Mutations at the interface of a minibinder with a Flavobacterium DUF3010 protein

The target is a DUF3010 domain-containing protein from Flavobacterium: MKVCAIEIKSNKIIFVVLEKDSDNQITESTGKVKTIVLDDDHNHSQVIDCIETIHSHFNSLEIDKIVILSRSSKGQFSSSGISFKLEGFIQAYKNKPVEFVSPKTLSAFYKKNTLGIAAQFSYQSEASKLAYYILNS

The starting design is a minibinder of 66 residues: NETKVRVPLSLMSQETYAKFMRYYDRQGHDPDDVIEVTIKEGYYLLIAQNISEEFLERLIREFLAQ

The two are predicted to dock like this:
């Protein structure tokens, strides 16, 4: 099983791709591109290009499932408007299932489990935790 | 060391961009190489670490010449 896990921060899509093989070994398969960034979410052509770029990227990765770390729309430090636009662009992907997982769900899992693979970069930490959770749940 | 390369969408459409990124992944470069792709008006801005501008531009030209 090959999963693309996503954390959205402001105008950046951060992702990690992990694959579990027939021997239950988990390997990193993200590739060189770690982030996709939308410069201006009020620019119509950039929005269209962003959607098509994201969906083409997912197609090229040959993944089975996409999972987004859910975001708070409430509270002291709620997500920016562009973050929810990016969430919607990903959610519109037609070729594979797109699911959400809450930070609470991850926290509960990691109280009893250990992350079995290191994130390649620190900014990928939450996406790595999400991908590993999906492959072991 | 950060490198920035502009790739017009007239040169590389969204589908061609995805194929190029898989082509790049196959070249077996340093696993710490990283690309951030920023969507601009009419072009991609590729922001790369530990990759020279000359190398990235050459790789793009080689891919498109296939």
């Amino acid at each position: 099983m090959k999963v693309c896990a996503i954390e959205i921060k402001s105008n950046k899509i951060i992702f990690v791709v992990l694959e579990k093989d027939s021997d239950n070994q988990i390997t990193e398969s993200t590739g060189k591109v770690k982030t996709i960034v939308l410069d201006d979410d009020h620019n119509h052509s950039q929005v269209i290009d962003c959607i098509e770029t994201i969906h083409s990227h997912f197609n090229s990765l040959e993944i089975d499932k996409i999972v987004i770390l859910s975001r708070s729309s409430k509270g002291q430090f709620s997500s920016s408007g562009i973050s929810f636009k990016l969430e919607g662009f990903i959610q519109a992907y037609k070729n594979k299932p797109v699911e959400f997982v809450s930070p609470k769900t991850l926290s509960a899992f990691y109280k009893k489990n250990t992350l079995g693979i290191a994130a390649q970069f620190s900014y990928q930490s939450e996406a790595s935790k999400l991908a590993y959770y999906i492959l072991n749940s | 060391n950060e490198t920035k390369v502009r790739v017009p969408l007239s040169l590389m459409s969204q589908e061609t961009y995805a194929k190029f990124m898989r082509y790049y992944d196959r070249q077996g470069h340093d696993p710490d190489d990283v690309i951030e792709v920023t969507i601009k008006e009419g072009y991609y801005l590729l922001i790369a670490q530990n990759i020279s501008e000359e190398f990235l531009e050459r790789l793009i030209r080689e891919f498109l010449a296939q």

The site combines a target strand with a neighbouring helix. The binder's second strand pairs, backbone to backbone, with the target between K32 and D39, while its first helix lies along the target helix from D49 to S60. The end of that binder helix and the following loop gather around target K32. All structures and binding changes described here are predictions of a computational model, not observations. Each design is made from, and compared with, the current lead, initially the starting design.

1. Judged against the current lead, the I35Q variant's predicted hold on the target is far looser. Binder I35, in the second strand, makes backbone hydrogen bonds with target K32 and K34 and rests against K32 and V33. The variant cannot be placed reliably, so its contacts are unknown. Glutamine lacks the β-branching that favors an extended backbone, which may weaken the pairing.

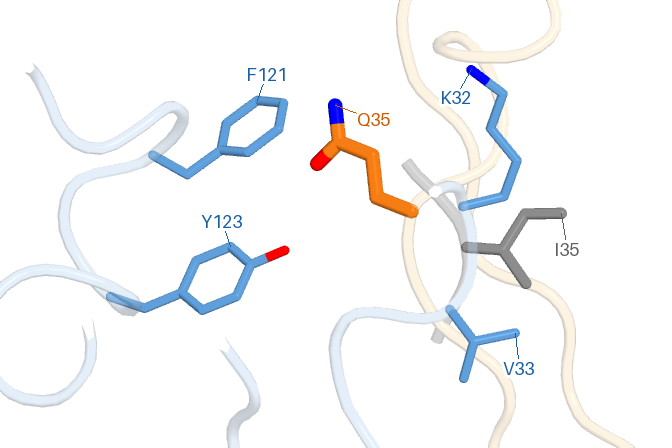
I35Q beside target K32, V33, F121 and Y123, with the old side chain gray, the new one orange and target residues blue. Dashes in these pictures mark polar contacts in a single prediction; the description keeps to bonds found in a majority of the models.

2. After I35T, the binder is expected to show about the same affinity as the current lead, which stays in place. Threonine preserves the backbone pairing and the contact with target V33, but not the packing against K32. Elsewhere, binder Y17 gains contact with target H57, while hydrogen bonds to target E52 and S60 disappear. A polar residue is thus tolerated here, perhaps because this one is β-branched.

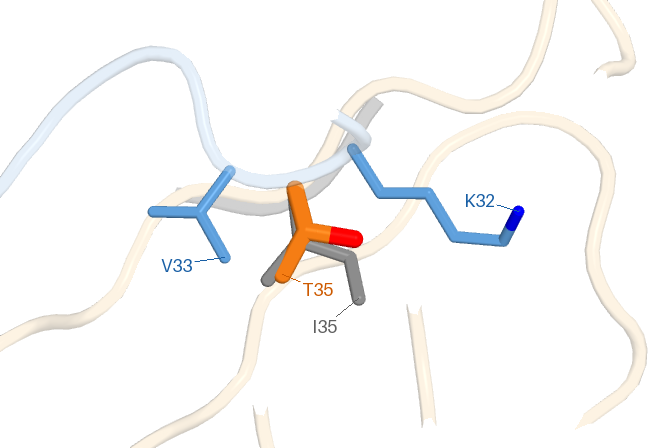
I35T with target K32 and V33.

3. For E41Q, the computed binding verdict is strongly unfavorable. Binder E41, in the loop after the second strand, hydrogen-bonds to target N43. Glutamine instead bonds to the backbone of target V37 and lies against L38 and Q46. Distant interactions with target D49, E52 and S60 are also lost, suggesting that the new arrangement shifts the binder along the site.

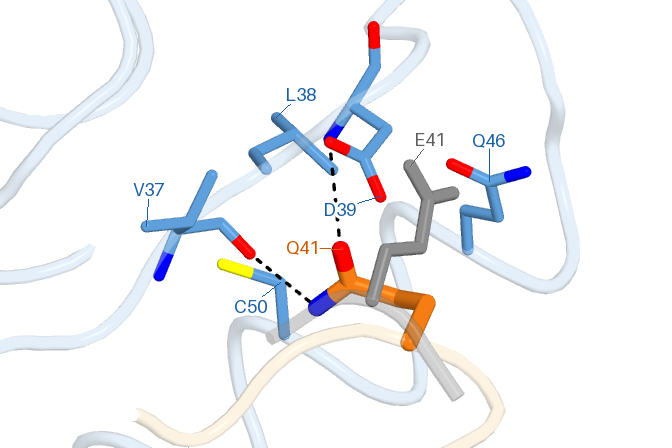
E41Q near target V37, L38 and Q46, with the old binder laid onto the new pose.

4. Introduced into this binder, I39L is a large setback for predicted binding. Binder I39 pairs with the backbone of target V37 and D39, and its side chain sits between the target's strand and helix, among I36, L38, Q46, D49, C50 and T53. No dependable complex emerges with leucine. Since the two residues are isomers, the pocket probably selects for shape as well as hydrophobicity.

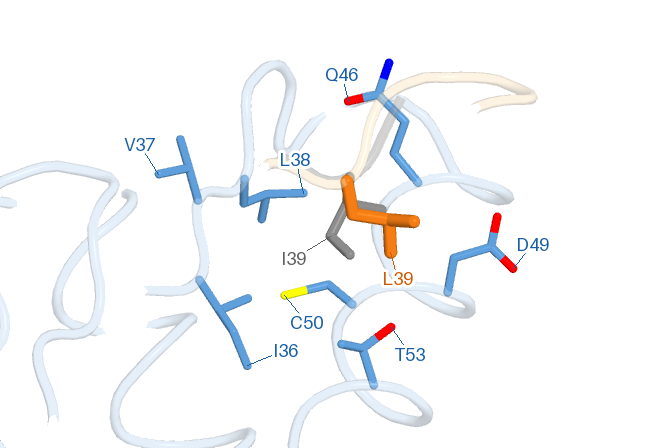
I39L among target I36, L38, Q46, C50 and T53.

5. With A18S, the modelled hold on the target loosens sharply. Binder A18, in the first helix, lies against target S56. Serine keeps that contact and adds a hydrogen bond to the backbone of target H57, so the contacts do not explain the loss. Burying a hydroxyl and weakening the helix may cost more than the bond returns.

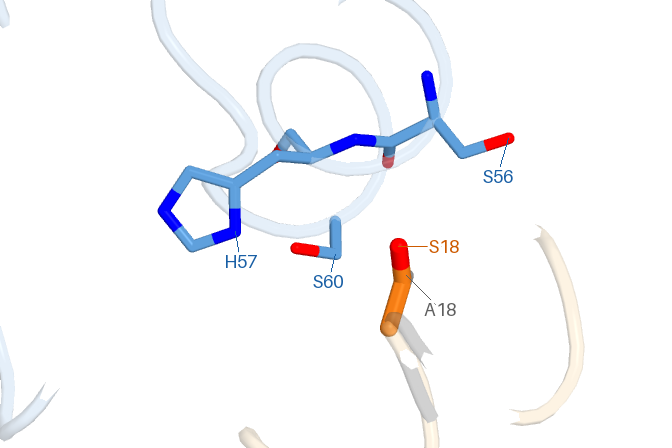
A18S with target S56, H57 and S60.

6. Relative to the current lead, the V37L variant is predicted to hold the target far more loosely. Binder V37, in the middle of the paired strand, bonds to the backbone of target T35 and V37 and touches V33. The variant has no trustworthy pose. A longer side chain without β-branching plausibly fits this stretch less well.

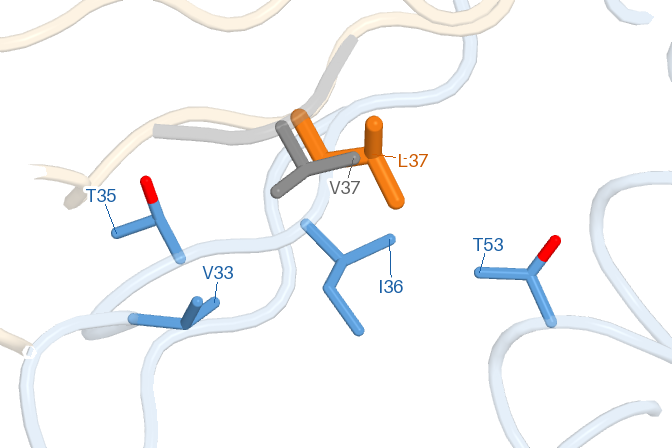
V37L laid onto the earlier design's pose, beside target V33, T35, I36 and T53.

7. After R22K, the binder is expected to lose affinity. Binder R22, in the first helix, hydrogen-bonds to target S60 and contacts S60 and L61. Lysine bonds to the S60 backbone and forms a salt bridge with target E62, but leaves L61. Positive charge alone apparently cannot replace arginine's broad guanidinium group.

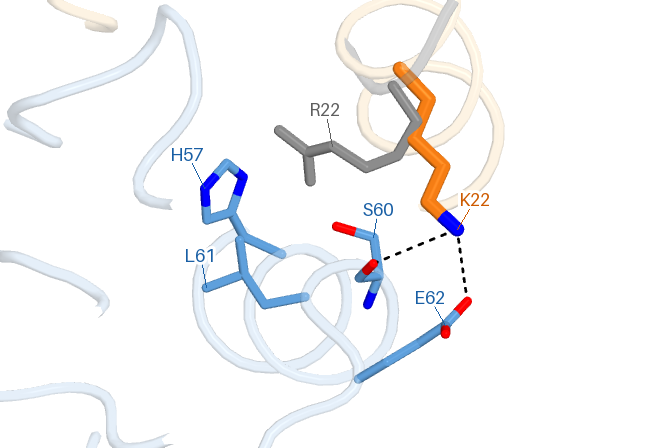
R22K with target S60, L61 and E62.

8. For R22Q, the predicted verdict on binding is unfavorable. Like lysine, glutamine touches target S60 and bonds to its backbone while giving up L61. That a charged and a neutral replacement both fall short points to arginine's reach and hydrogen-bonding geometry.

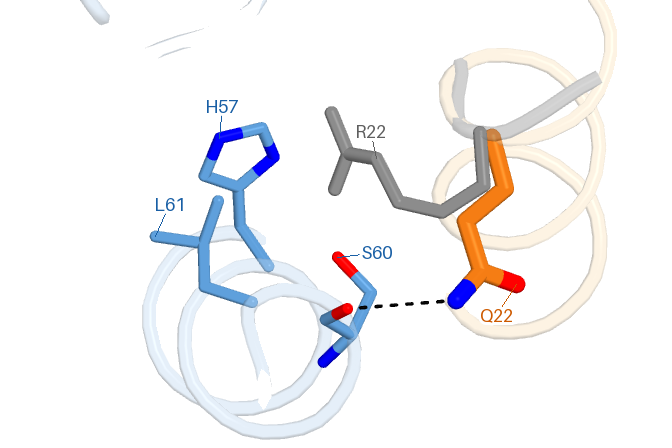
R22Q with target H57, S60 and L61.

9. D33Q is an improvement for predicted binding, and this design becomes the current lead. Binder residue 33, in the loop before the second strand, rests against target K32 both before and after, so the contacts offer no explanation. The aspartate makes no salt bridge with that lysine, and a neutral amide may be cheaper to shield from water.

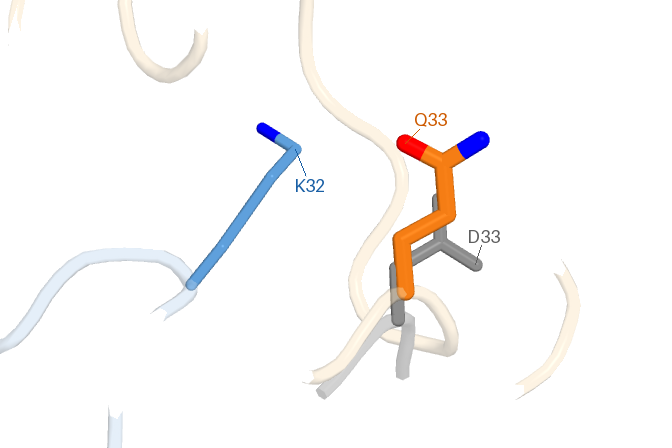
D33Q beside target K32.

10. With I35V, the computed hold loosens relative to the current lead, which now carries D33Q. Valine keeps the strand pairing and the packing against target K32 and V33, although binder R22 loses its hydrogen bond to target S60. Valine is β-branched like threonine, so branching alone seems insufficient, and the local contacts do not explain why it fares less well.

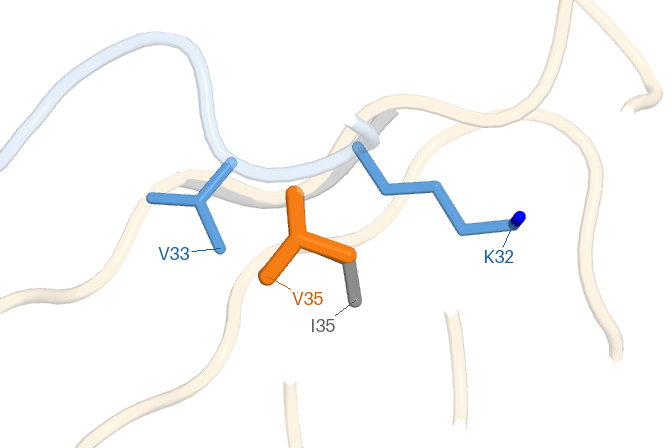
I35V with target K32 and V33.

11. Set against the current lead, the E36S variant's modelled hold is far looser. From the second strand, binder E36 forms a salt bridge with target K12, hydrogen-bonds to T35 and lies against V37. Serine retains only the bond to T35, and the binder also loses its hydrogen bond to target S60 and its contact with L38. Glutamate's length and charge probably both contribute.

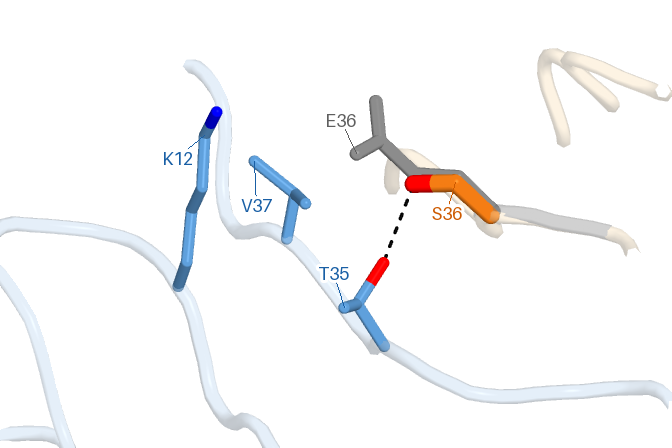
E36S with target K12, T35 and V37.

12. After Q14P, the binder is predicted to gain affinity, and the mutation joins D33Q in the current lead. Binder Q14 hydrogen-bonds to target D49 and E52 and touches E52 and T53, whereas proline simply rests on E52. Binder Y17 meanwhile gains contact with target H57, and binder I39 loses contact with target I36. Proline often suits the first turn of a helix, and its rigidity may outweigh the lost bonds.

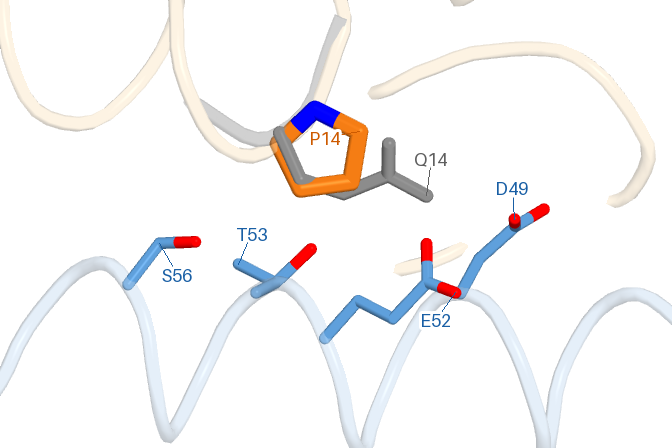
Q14P with target D49, E52, T53 and S56.

13. For V37L, now on the D33Q/Q14P background, the computed binding verdict is unfavorable. Leucine maintains the backbone pairing but contacts target I36 in place of V33. Although binder P14 now reaches target T53, binder Y17 loses its interactions with T53 and H57. The larger side chain may displace the tyrosine, consistent with the poor fit inferred in design 6.

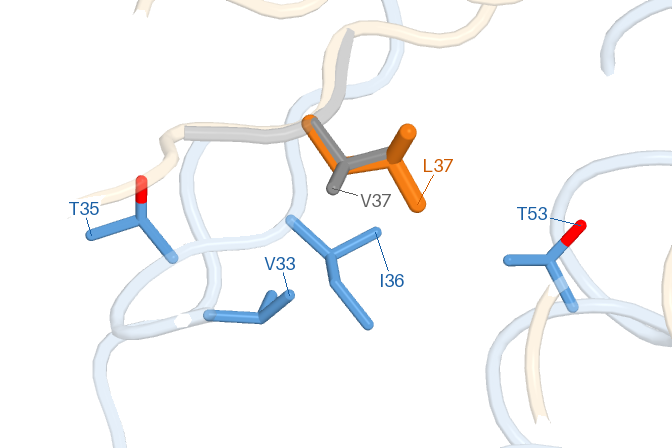
V37L with target V33, T35, I36 and T53.

14. Introduced into this binder, G28L improves predicted binding and is carried forward. In the loop after the first helix, the backbone of binder residue 28 keeps its hydrogen bond to target K32, and leucine adds packing against that lysine. Binder E41 gains packing with target N43, while binder D25 loses a salt bridge to K32 and binder I35 loses its side-chain contacts. Covering the lysine's aliphatic stem may more than repay these losses.

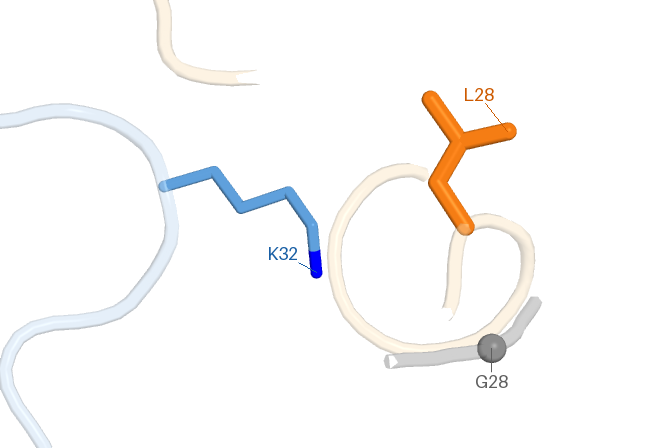
G28L beside target K32, with the old binder laid onto the new pose.

15. With D25Y, the predicted hold loosens greatly. Binder D25, late in the first helix, touches target G31 and K32 and hydrogen-bonds to the K32 backbone. Tyrosine keeps the packing but not the bond. Binder D30 and I35 gain contacts, while R22, Y24 and E41 lose some. A compact hydrogen-bond acceptor seems to suit this spot better than a bulky ring.

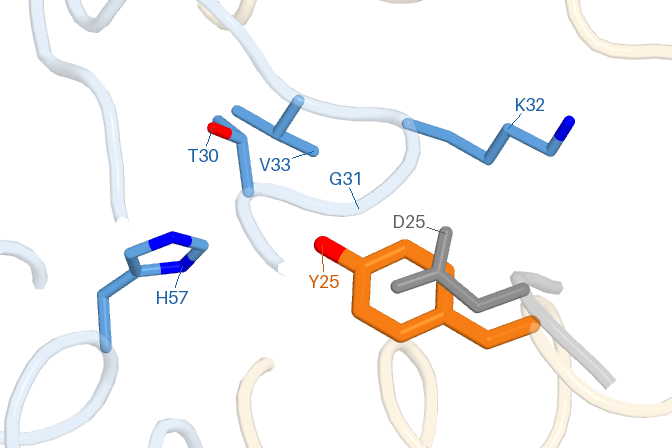
D25Y with target G31, K32, V33 and H57.

16. Judged against the current lead, the Q33W variant's computed hold is looser. Tryptophan contacts target K32 as glutamine does, but packing is lost between binder Y24 and that lysine, and between binder E41 and target N43. The indole may crowd the residues already surrounding K32.

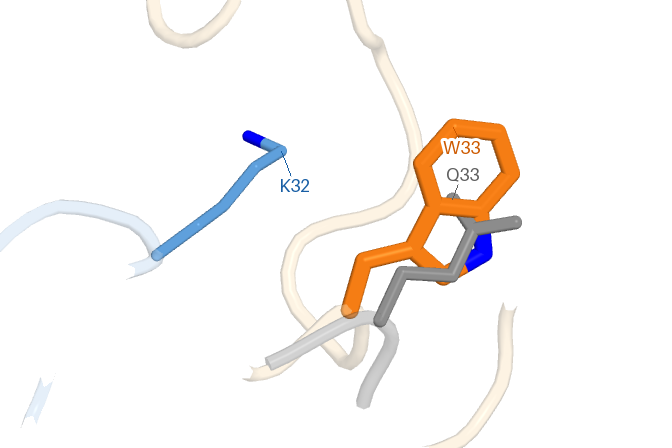
Q33W beside target K32.

17. After Y17Q, the binder is expected to show a loss in affinity. Binder Y17, in the first helix, lies against target T53 and H57 and hydrogen-bonds to H57, whereas glutamine only grazes T53. Binder M21 picks up contacts with target I36, T53 and H57, but binder P14, R22 and L28 lose interactions. The methionine appears to be an incomplete substitute for the aromatic ring.

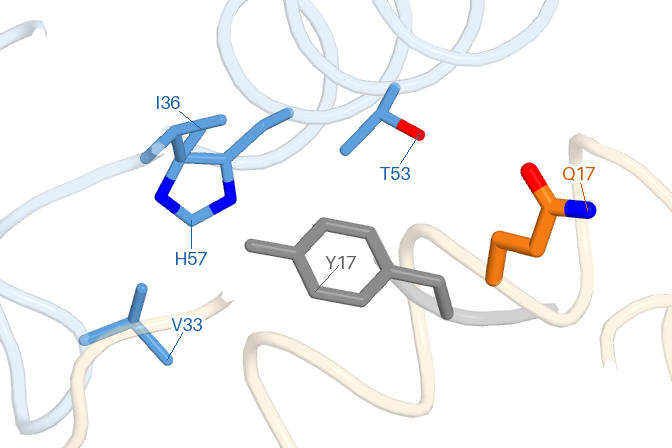
Y17Q with target I36, T53 and H57.

The best design overall is design 14, Q14P/G28L/D33Q, which is predicted to bind far better than the starting design: NETKVRVPLSLMSPETYAKFMRYYDRQLHDPDQVIEVTIKEGYYLLIAQNISEEFLERLIREFLAQ

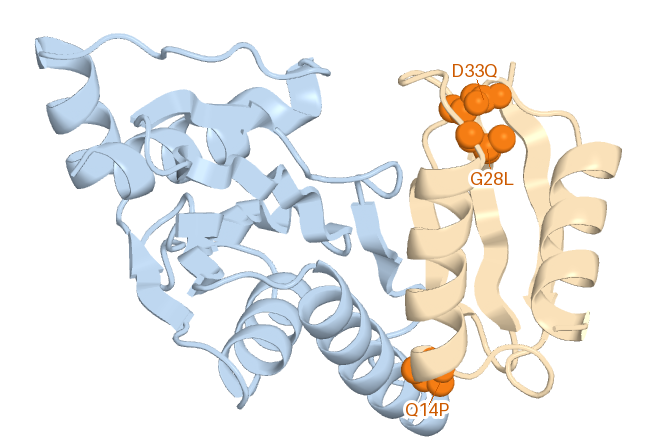
The final complex, with the target pale blue, the binder pale orange and the side chains of Q14P/G28L/D33Q as orange spheres.

The predictions favor a binder that pairs a strand with the target through positions 35, 37 and 39. Valine at 37 and isoleucine at 39 are both preferred to leucine, while 35 accepts isoleucine or threonine but does less well with valine and much less well with glutamine. Glutamates are favored at 36, to reach target K12, and at 41, to meet target N43. On the binder helix, the preferred residues are tyrosine at 17 against target T53 and H57, alanine at 18 against S56, arginine at 22 against S60, and aspartate at 25 against the K32 backbone.

The predicted gains lie around this core, with proline at binder position 14, and leucine at 28 and glutamine at 33 against target K32. The models argue against large aromatics at 25 and 33, and against assuming that a conservative exchange in the core is harmless, even when it adds a hydrogen bond or salt bridge.